# Mutations in a minibinder against an aminopeptidase N C-terminal domain-containing protein

The target is an aminopeptidase N C-terminal domain-containing protein from Gammaproteobacteria.

Target sequence: YSDEELAFLIQHETNGFNQWQATQTLLERILLEDNSADTYIQAIQSTLPELVGSDPLLASRLFDVPTEGYLGSRIDQNYAPADIHVKREALLNRLAQELGSFWKDT

Starting binder sequence: NNADKEFVPDNFDRLIPLAANGDSHSLFEQARQFVQQVKKIVKKKKAVSDKTKELMEEIDKLLAEIKAAVKAGDKDEIIQLLLRLFALAFALIQ

The two are predicted to dock like this:
């Protein structure tokens, strides 16, 4: 699936496990494949207003950023632990910033 | 009321920088106090459904995980757990 197709699943899929699994695939691409976080964040921001009302437990899991240990286990070669740590830290900081806007505006 | 609407964002702005800066000395106690106030607000609204109880139980689990992450000095894990905590708190106060 393309990033855009995965973002569509996050926003429109009726099965919560499939929505969560789409987030995990995008997060792995962001952290391991140098993809932009934009598509993931936009999909989260689009779905979160409705999801906090209908399935708040699922809503809270959309921020399940994979651990560095898990990410390390997914890589056969060219593993750079410091790069993954920096990317994961940057992603978490960006999520905190973008969600700060959500709480204030909603 | 308006104080209830500002409670989640005000605490977000207070707690997230503590985690990001590695200033975890008082972070668990402040997170615990935030959870206590969330529960107070929810109980004031009355309608404590089974779904509400499940969310409160998940928040208690997250608080325990935050305590462990603070002891471990794992600031990225603290940020992740706070994000989940605030999503649940926002849902409860809505």
């Amino acid at each position: 699936y393309s990033d855009e197709e995965l973002a569509f699943l996050i926003q429109h899929e009726t099965n919560g496990f499939n929505q969560w699994q789409a987030t995990q695939t995008l997060l792995e691409r962001i952290l391991l494949e140098d993809n932009s976080a934009d598509t993931y964040i936009q999909a989260i921001q689009s779905t979160l207003p409705e999801l906090v009302g209908s399935d708040p437990l699922l809503a809270s899991r959309l921020f399940d950023v994979p651990t560095e240990g898990y990410l390390g286990s997914r890589i056969d070669q060219n593993y750079a632990p410091a790069d993954i740590h920096v990317k994961r830290e940057a992603l978490l900081n960006r999520l905190a910033q973008e969600l700060g806007s959500f709480w204030k505006d909603t | 009321n308006n104080a209830d609407k500002e409670f989640v964002p005000d605490n977000f702005d207070r707690l997230i920088p503590l985690a990001a800066n590695g200033d975890s000395h008082s972070l668990f106690e402040q997170a615990r106090q935030f959870v206590q106030q969330v529960k107070k607000i929810v109980k004031k609204k009355k309608a404590v459904s089974d779904k509400t109880k499940e969310l409160m139980e998940e928040i208690d689990k997250l608080l325990a995980e935050i305590k462990a992450a603070v002891k471990a000095g794992d600031k990225d894990e603290i940020i992740q757990l706070l994000l989940r905590l605030f999503a649940l708190a926002f849902a409860l106060i809505q």

All structures are computed models, and all binding effects are predicted from them rather than measured.

## 1. D13L+A87Q

In the starting binder, D13 on helix 1 forms a salt bridge with target K104, and A87 on helix 4 rests against target S60. Introduced into this parent sequence, D13L+A87Q produces a large loss in predicted binding. The variant cannot be placed reliably on the target, so its contacts are unknown. Leucine cannot keep the salt bridge, and glutamine may crowd a space suited to alanine, but these effects are not separated.

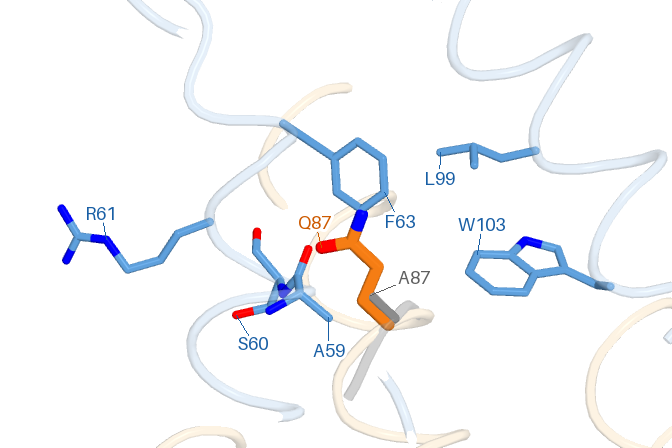
A87Q overlaid on the parent pose, with the old side chain gray, the new one orange and target residues including S60, F63 and W103 blue. Each close-up shows one of several predicted models, with close polar atoms joined by dashes; some don't hold up in repeat predictions, and the text doesn't count them.

## 2. D13L+Q80N

Binder D13 pairs with target K104, while Q80 on binder helix 4 hydrogen-bonds to the backbone of target F63 and contacts V65 and L92. The mutation set D13L+Q80N is predicted to underperform the parent sequence by a wide margin. L13 lies against target K104, which now pairs with binder D10, and N80 keeps only target L92. Asparagine is a methylene shorter than glutamine and probably cannot reach the target backbone, although D13L may also contribute.

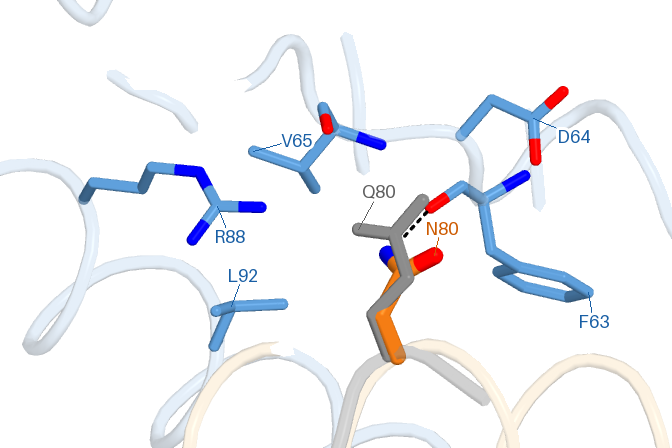
Q80N beside target F63, V65 and L92.

## 3. R84N

R84, on binder helix 4, contacts target S60 and forms a salt bridge with target D64. Predicted affinity following R84N turns out higher. N84 hydrogen-bonds to D64 and to both the side chain and backbone of S60, and its own backbone also bonds to S60. A compact amide appears to suit this polar patch better than a long, flexible cation. R84N is carried forward in the parent sequence.

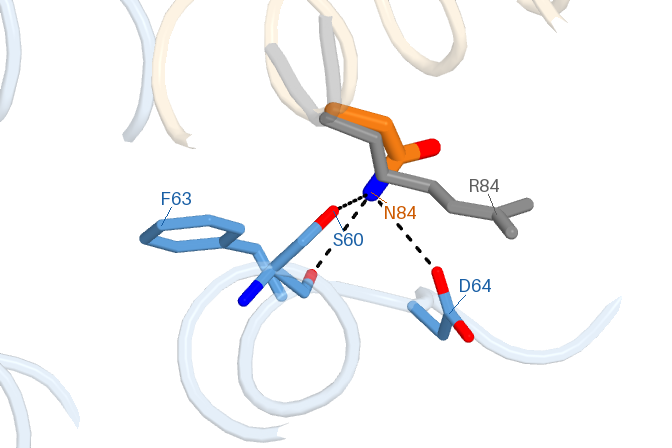
R84N with target S60, F63 and D64.

## 4. L83N+F90I

On binder helix 4, L83 contacts target L95 and A96, and F90 sits among target V52, F102, W103 and T106. Versus the parent sequence, the L83N+F90I variant is expected to be much the weaker binder. N83 touches target L99 instead, and I90 retains only W103. Placing a polar amide against a hydrophobic surface is a likely cost, though this design does not isolate it.

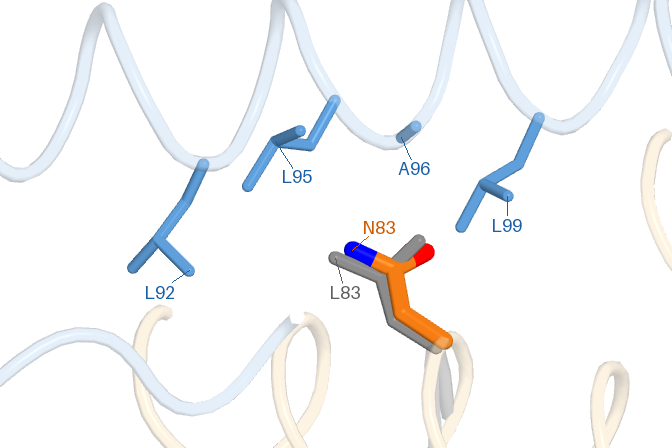
L83N facing target L92, L95, A96 and L99.

## 5. L55K+Q80W

L55, on binder helix 3, lies against target P56 and L57. In the current parent sequence, Q80 hydrogen-bonds to the backbone of target F63 and V65 and contacts D64 and L92. L55K+Q80W seems to hurt predicted binding severely. No dependable binding mode emerges. Lysine brings charge to a nonpolar contact and tryptophan replaces the bonding amide with a bulky ring, so either could be responsible.

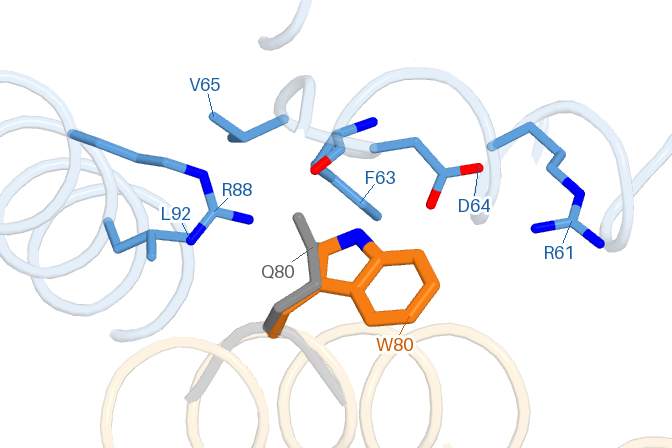
Q80W overlaid on the parent pose, near target F63, D64, V65 and L92.

## 6. I16Y+Q80W

I16, on binder helix 1, touches target A96, and binder Q80 holds the target backbone at F63 and V65. Introduced into the parent sequence, I16Y+Q80W produces a large loss in computed binding. The binder's placement is again uncertain. Tryptophan at position 80 is shared with design 5, which casts suspicion on it, but tyrosine may also be too large to sit against A96.

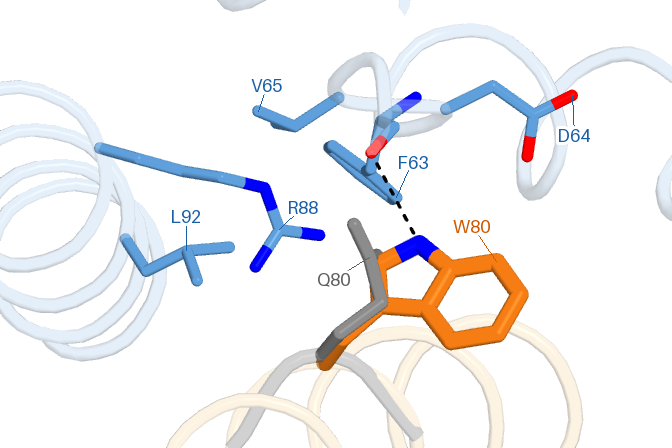
Q80W among target F63, D64, V65, R88 and L92.

## 7. A20T+Q80P

A20, on binder helix 1, only grazes target N93, whereas binder Q80 bonds to target F63 and V65. In the predictions, A20T+Q80P falls far short of the parent sequence. T20 remains marginal, and P80 contacts only target L92. Binder K75 loses its salt bridge to target E89, although binder E77 gains one to target R88. Proline is the likelier cause, since it lacks glutamine's amide and tends to distort helices.

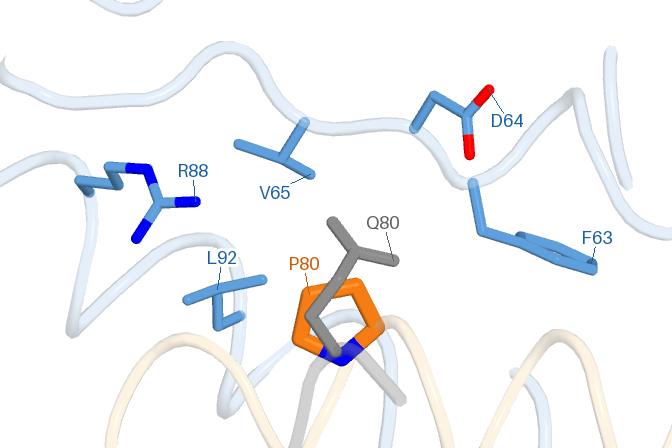
Q80P with target F63, V65, R88 and L92.

## 8. D76I+N84L

D76, on binder helix 4, contacts target E89 and L92, with its negative charge close to those of target E68 and E89. Binder N84 bonds to target S60 and D64. Modelled affinity following D76I+N84L turns out far lower. I76 still touches E89 and L92, while L84 trades the hydrogen bonds for contact with target F63. Losing that polar network probably outweighs any relief of repulsion at position 76.

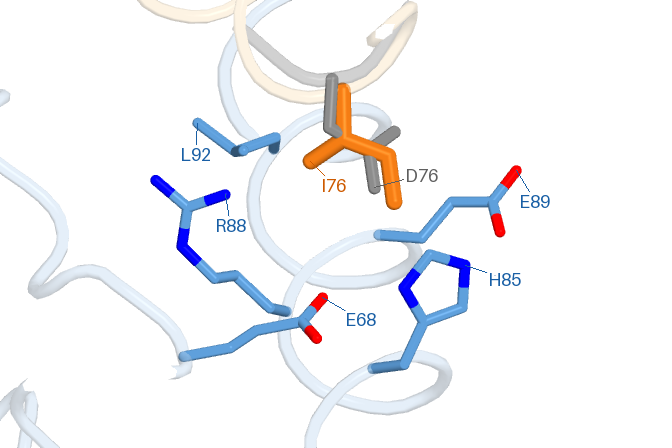
D76I near target E68, E89 and L92.

## 9. F12T+L83W

F12, on binder helix 1, covers target A96, G100 and W103, and binder L83 meets target L95 and A96. Compared with the parent sequence, F12T+L83W is predicted to be a far weaker binder. The complex has no well-defined arrangement to inspect. Threonine may leave a gap where the phenyl ring lay, and tryptophan may overfill the neighbouring space.

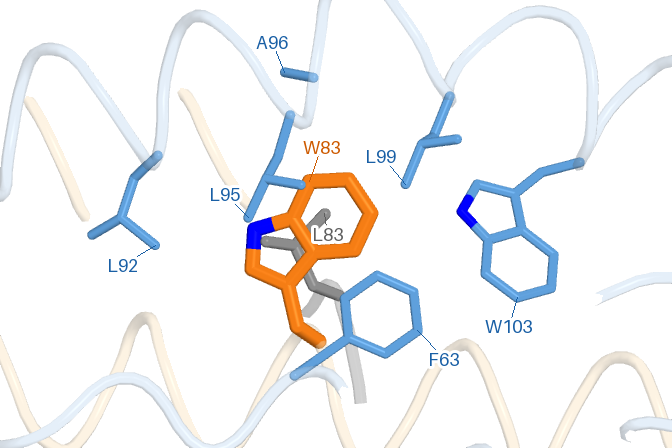
L83W amid target F63, L95, A96, L99 and W103.

## 10. D76H+Q80N

Binder D76 lies against target E89 and L92, and binder Q80 reaches the backbone of target F63 and V65. D76H+Q80N appears to weaken modelled binding greatly. H76 keeps both neighbours, but N80 touches only L92. The salt bridge from binder K75 to target E89 disappears, as does the bond from the binder N84 backbone to target S60. The resemblance to design 2 points to the shortened amide, without clearing histidine.

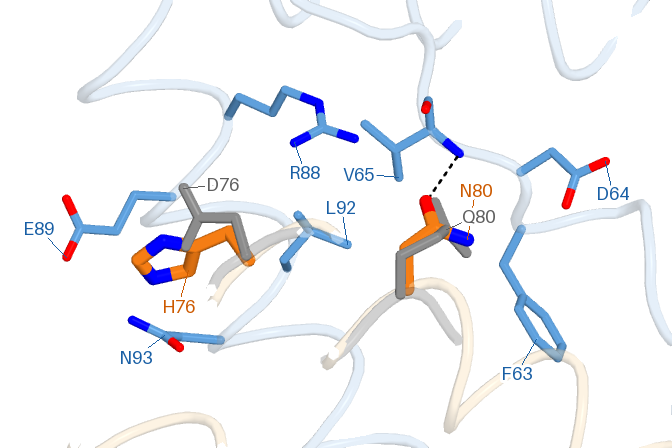
D76H+Q80N with target F63, V65, E89 and L92.

## 11. D76N+F90I

Binder D76 sits near the acidic target residues E68 and E89, and binder F90 contacts target V52, F102, W103 and T106. Introduced into the parent sequence, D76N+F90I produces a gain in predicted binding. Both new side chains keep the packing partners of the old ones. Binder E77 gains a salt bridge to target R88, while helix 1 gives up some contacts. Asparagine plausibly helps by removing repulsion while preserving the shape of aspartate, though the mutations are not separated here. Both are carried forward.

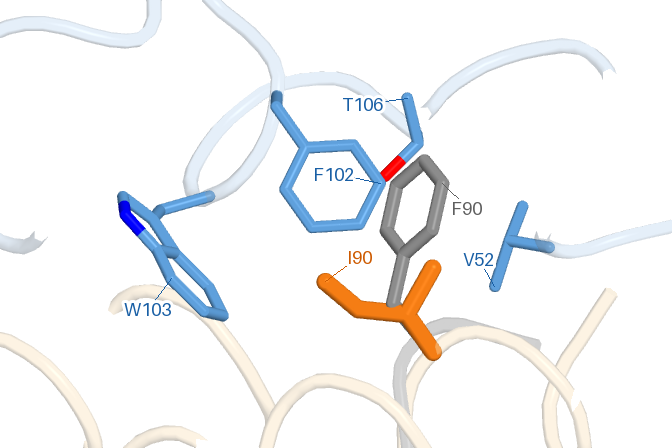
F90I against target V52, F102, W103 and T106.

## 12. Q80N

In the new parent sequence, Q80 hydrogen-bonds to target R88 and the V65 backbone, and touches target F63, D64 and L92. The single mutation Q80N is computed to underperform the parent sequence substantially. N80 keeps only L92, and contacts gained by binder F12, I16 and I79 do not compensate. Because the amide is conserved, the result suggests that reach is what glutamine supplies here. Q80N alone could therefore account for designs 2 and 10.

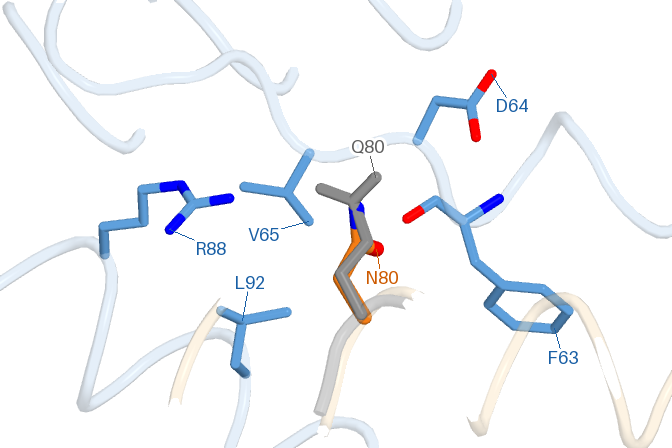
Q80N alongside target F63, D64, V65, R88 and L92.

## 13. E54Q+A91L

E54, on binder helix 3, rests on target L57, and A91, on binder helix 4, contacts target V52 and P56. Predicted affinity following E54Q+A91L proves much lower. Q54 scarcely reaches L57, while L91 keeps the partners of alanine. Farther away, binder Q80 loses its contact with target F63 and its bond to R88. The larger leucine may displace helix 4, but the local contacts do not settle the cause.

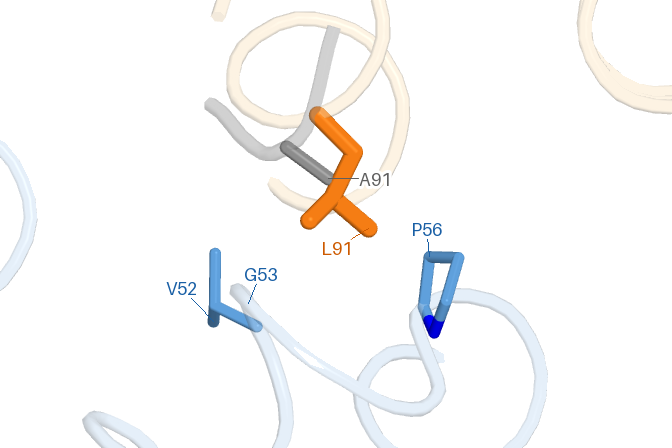
A91L next to target V52, G53 and P56.

## 14. N1S+P9L

Binder N1 lies in a loop with no persistent target contact, and P9, on binder helix 1, touches target K104. Versus the parent sequence, the N1S+P9L variant is expected to be the stronger binder. L9 contacts both W103 and K104 of the target, and binder K5 gains hydrogen bonds to the backbone of target W103 and T106. Leucine offers more nonpolar surface and may regularize the helix, making it the likelier contributor, although it is not tested alone. Both mutations enter the parent sequence.

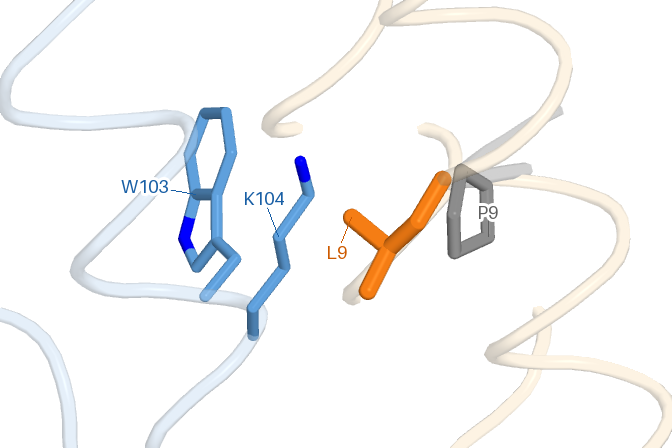
P9L with target W103 and K104.

## 15. Q80Y+Q94L

Binder Q80 bonds to the backbone of target F63 and V65 and contacts D64 and L92, while the binder's terminal Q94 just brushes target V52. Q80Y+Q94L seems to hurt computed binding badly. Y80 touches and hydrogen-bonds to D64 alone, and L94 stays peripheral. Binder N84 loses its backbone-mediated bonds with target S60, and binder E77 parts from target R88. The rigid ring probably cannot reproduce the geometry of glutamine and unsettles its neighbours.

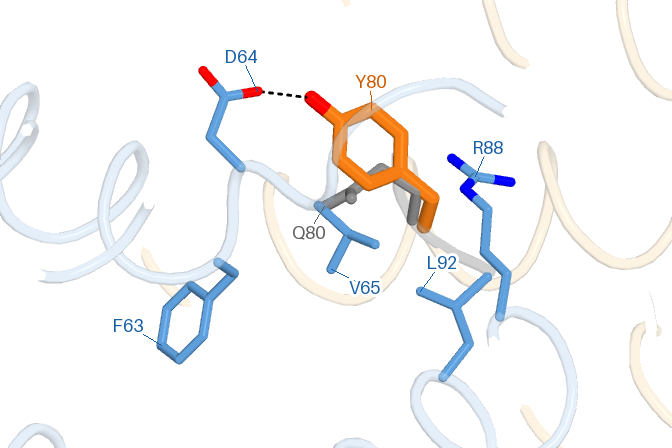
Q80Y near target F63, D64, V65 and R88.

## 16. I90F

In the parent sequence, I90 now contacts only target W103. Introducing the reversion I90F produces essentially no net change in predicted binding, and I90 is retained. F90 likewise touches W103, so either hydrophobic side chain appears adequate. Although the backgrounds differ, this suggests that D76N drives the gain in design 11 and L83N the loss in design 4.

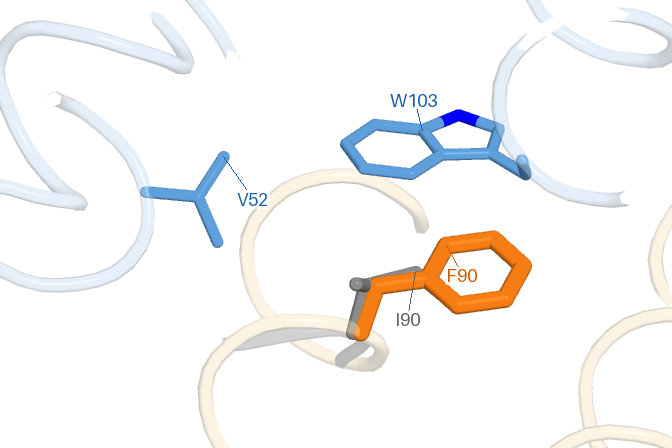
I90F beside target V52 and W103.

## Final design and target preferences

The best design overall is design 14, which carries N1S+P9L+D76N+R84N+F90I relative to the start. It is predicted to bind far better than the starting binder, and its interface is modelled with confidence.

Final binder sequence: SNADKEFVLDNFDRLIPLAANGDSHSLFEQARQFVQQVKKIVKKKKAVSDKTKELMEEIDKLLAEIKAAVKAGDKNEIIQLLLNLFALAIALIQ

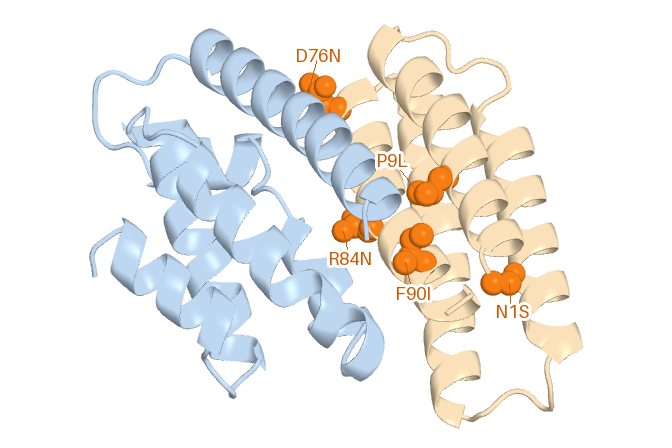
The final complex, with the target pale blue, the binder pale orange and side chains that differ from the start as orange spheres.

The predictions favor an interface carried by binder helix 4, with amides of the appropriate length at its polar centre. Glutamine at position 80 reaches the backbone of target F63 and V65, while asparagine at 84 bonds to target S60 and D64. Both preferences are supported by single mutations. Neutral asparagine appears preferable to aspartate at binder position 76, near target E68 and E89, flanked by salt bridges from binder K75 and E77 to target E89 and R88.

Around this centre, the models favor nonpolar side chains. Binder F12, I16 and L83 gather around target A96, and binder L55 and L88 cover target P56 and L57. Target W103 is met by leucine at binder position 9 and either isoleucine or phenylalanine at 90.

The predictions argue most consistently against replacing binder Q80, since every design with asparagine, proline, tyrosine or tryptophan there fares far worse. On the weaker evidence of paired mutations, they also disfavor extra bulk at binder positions 83, 87 and 91, polar or charged side chains at 12, 55 and 83, and a hydrophobic side chain at 84.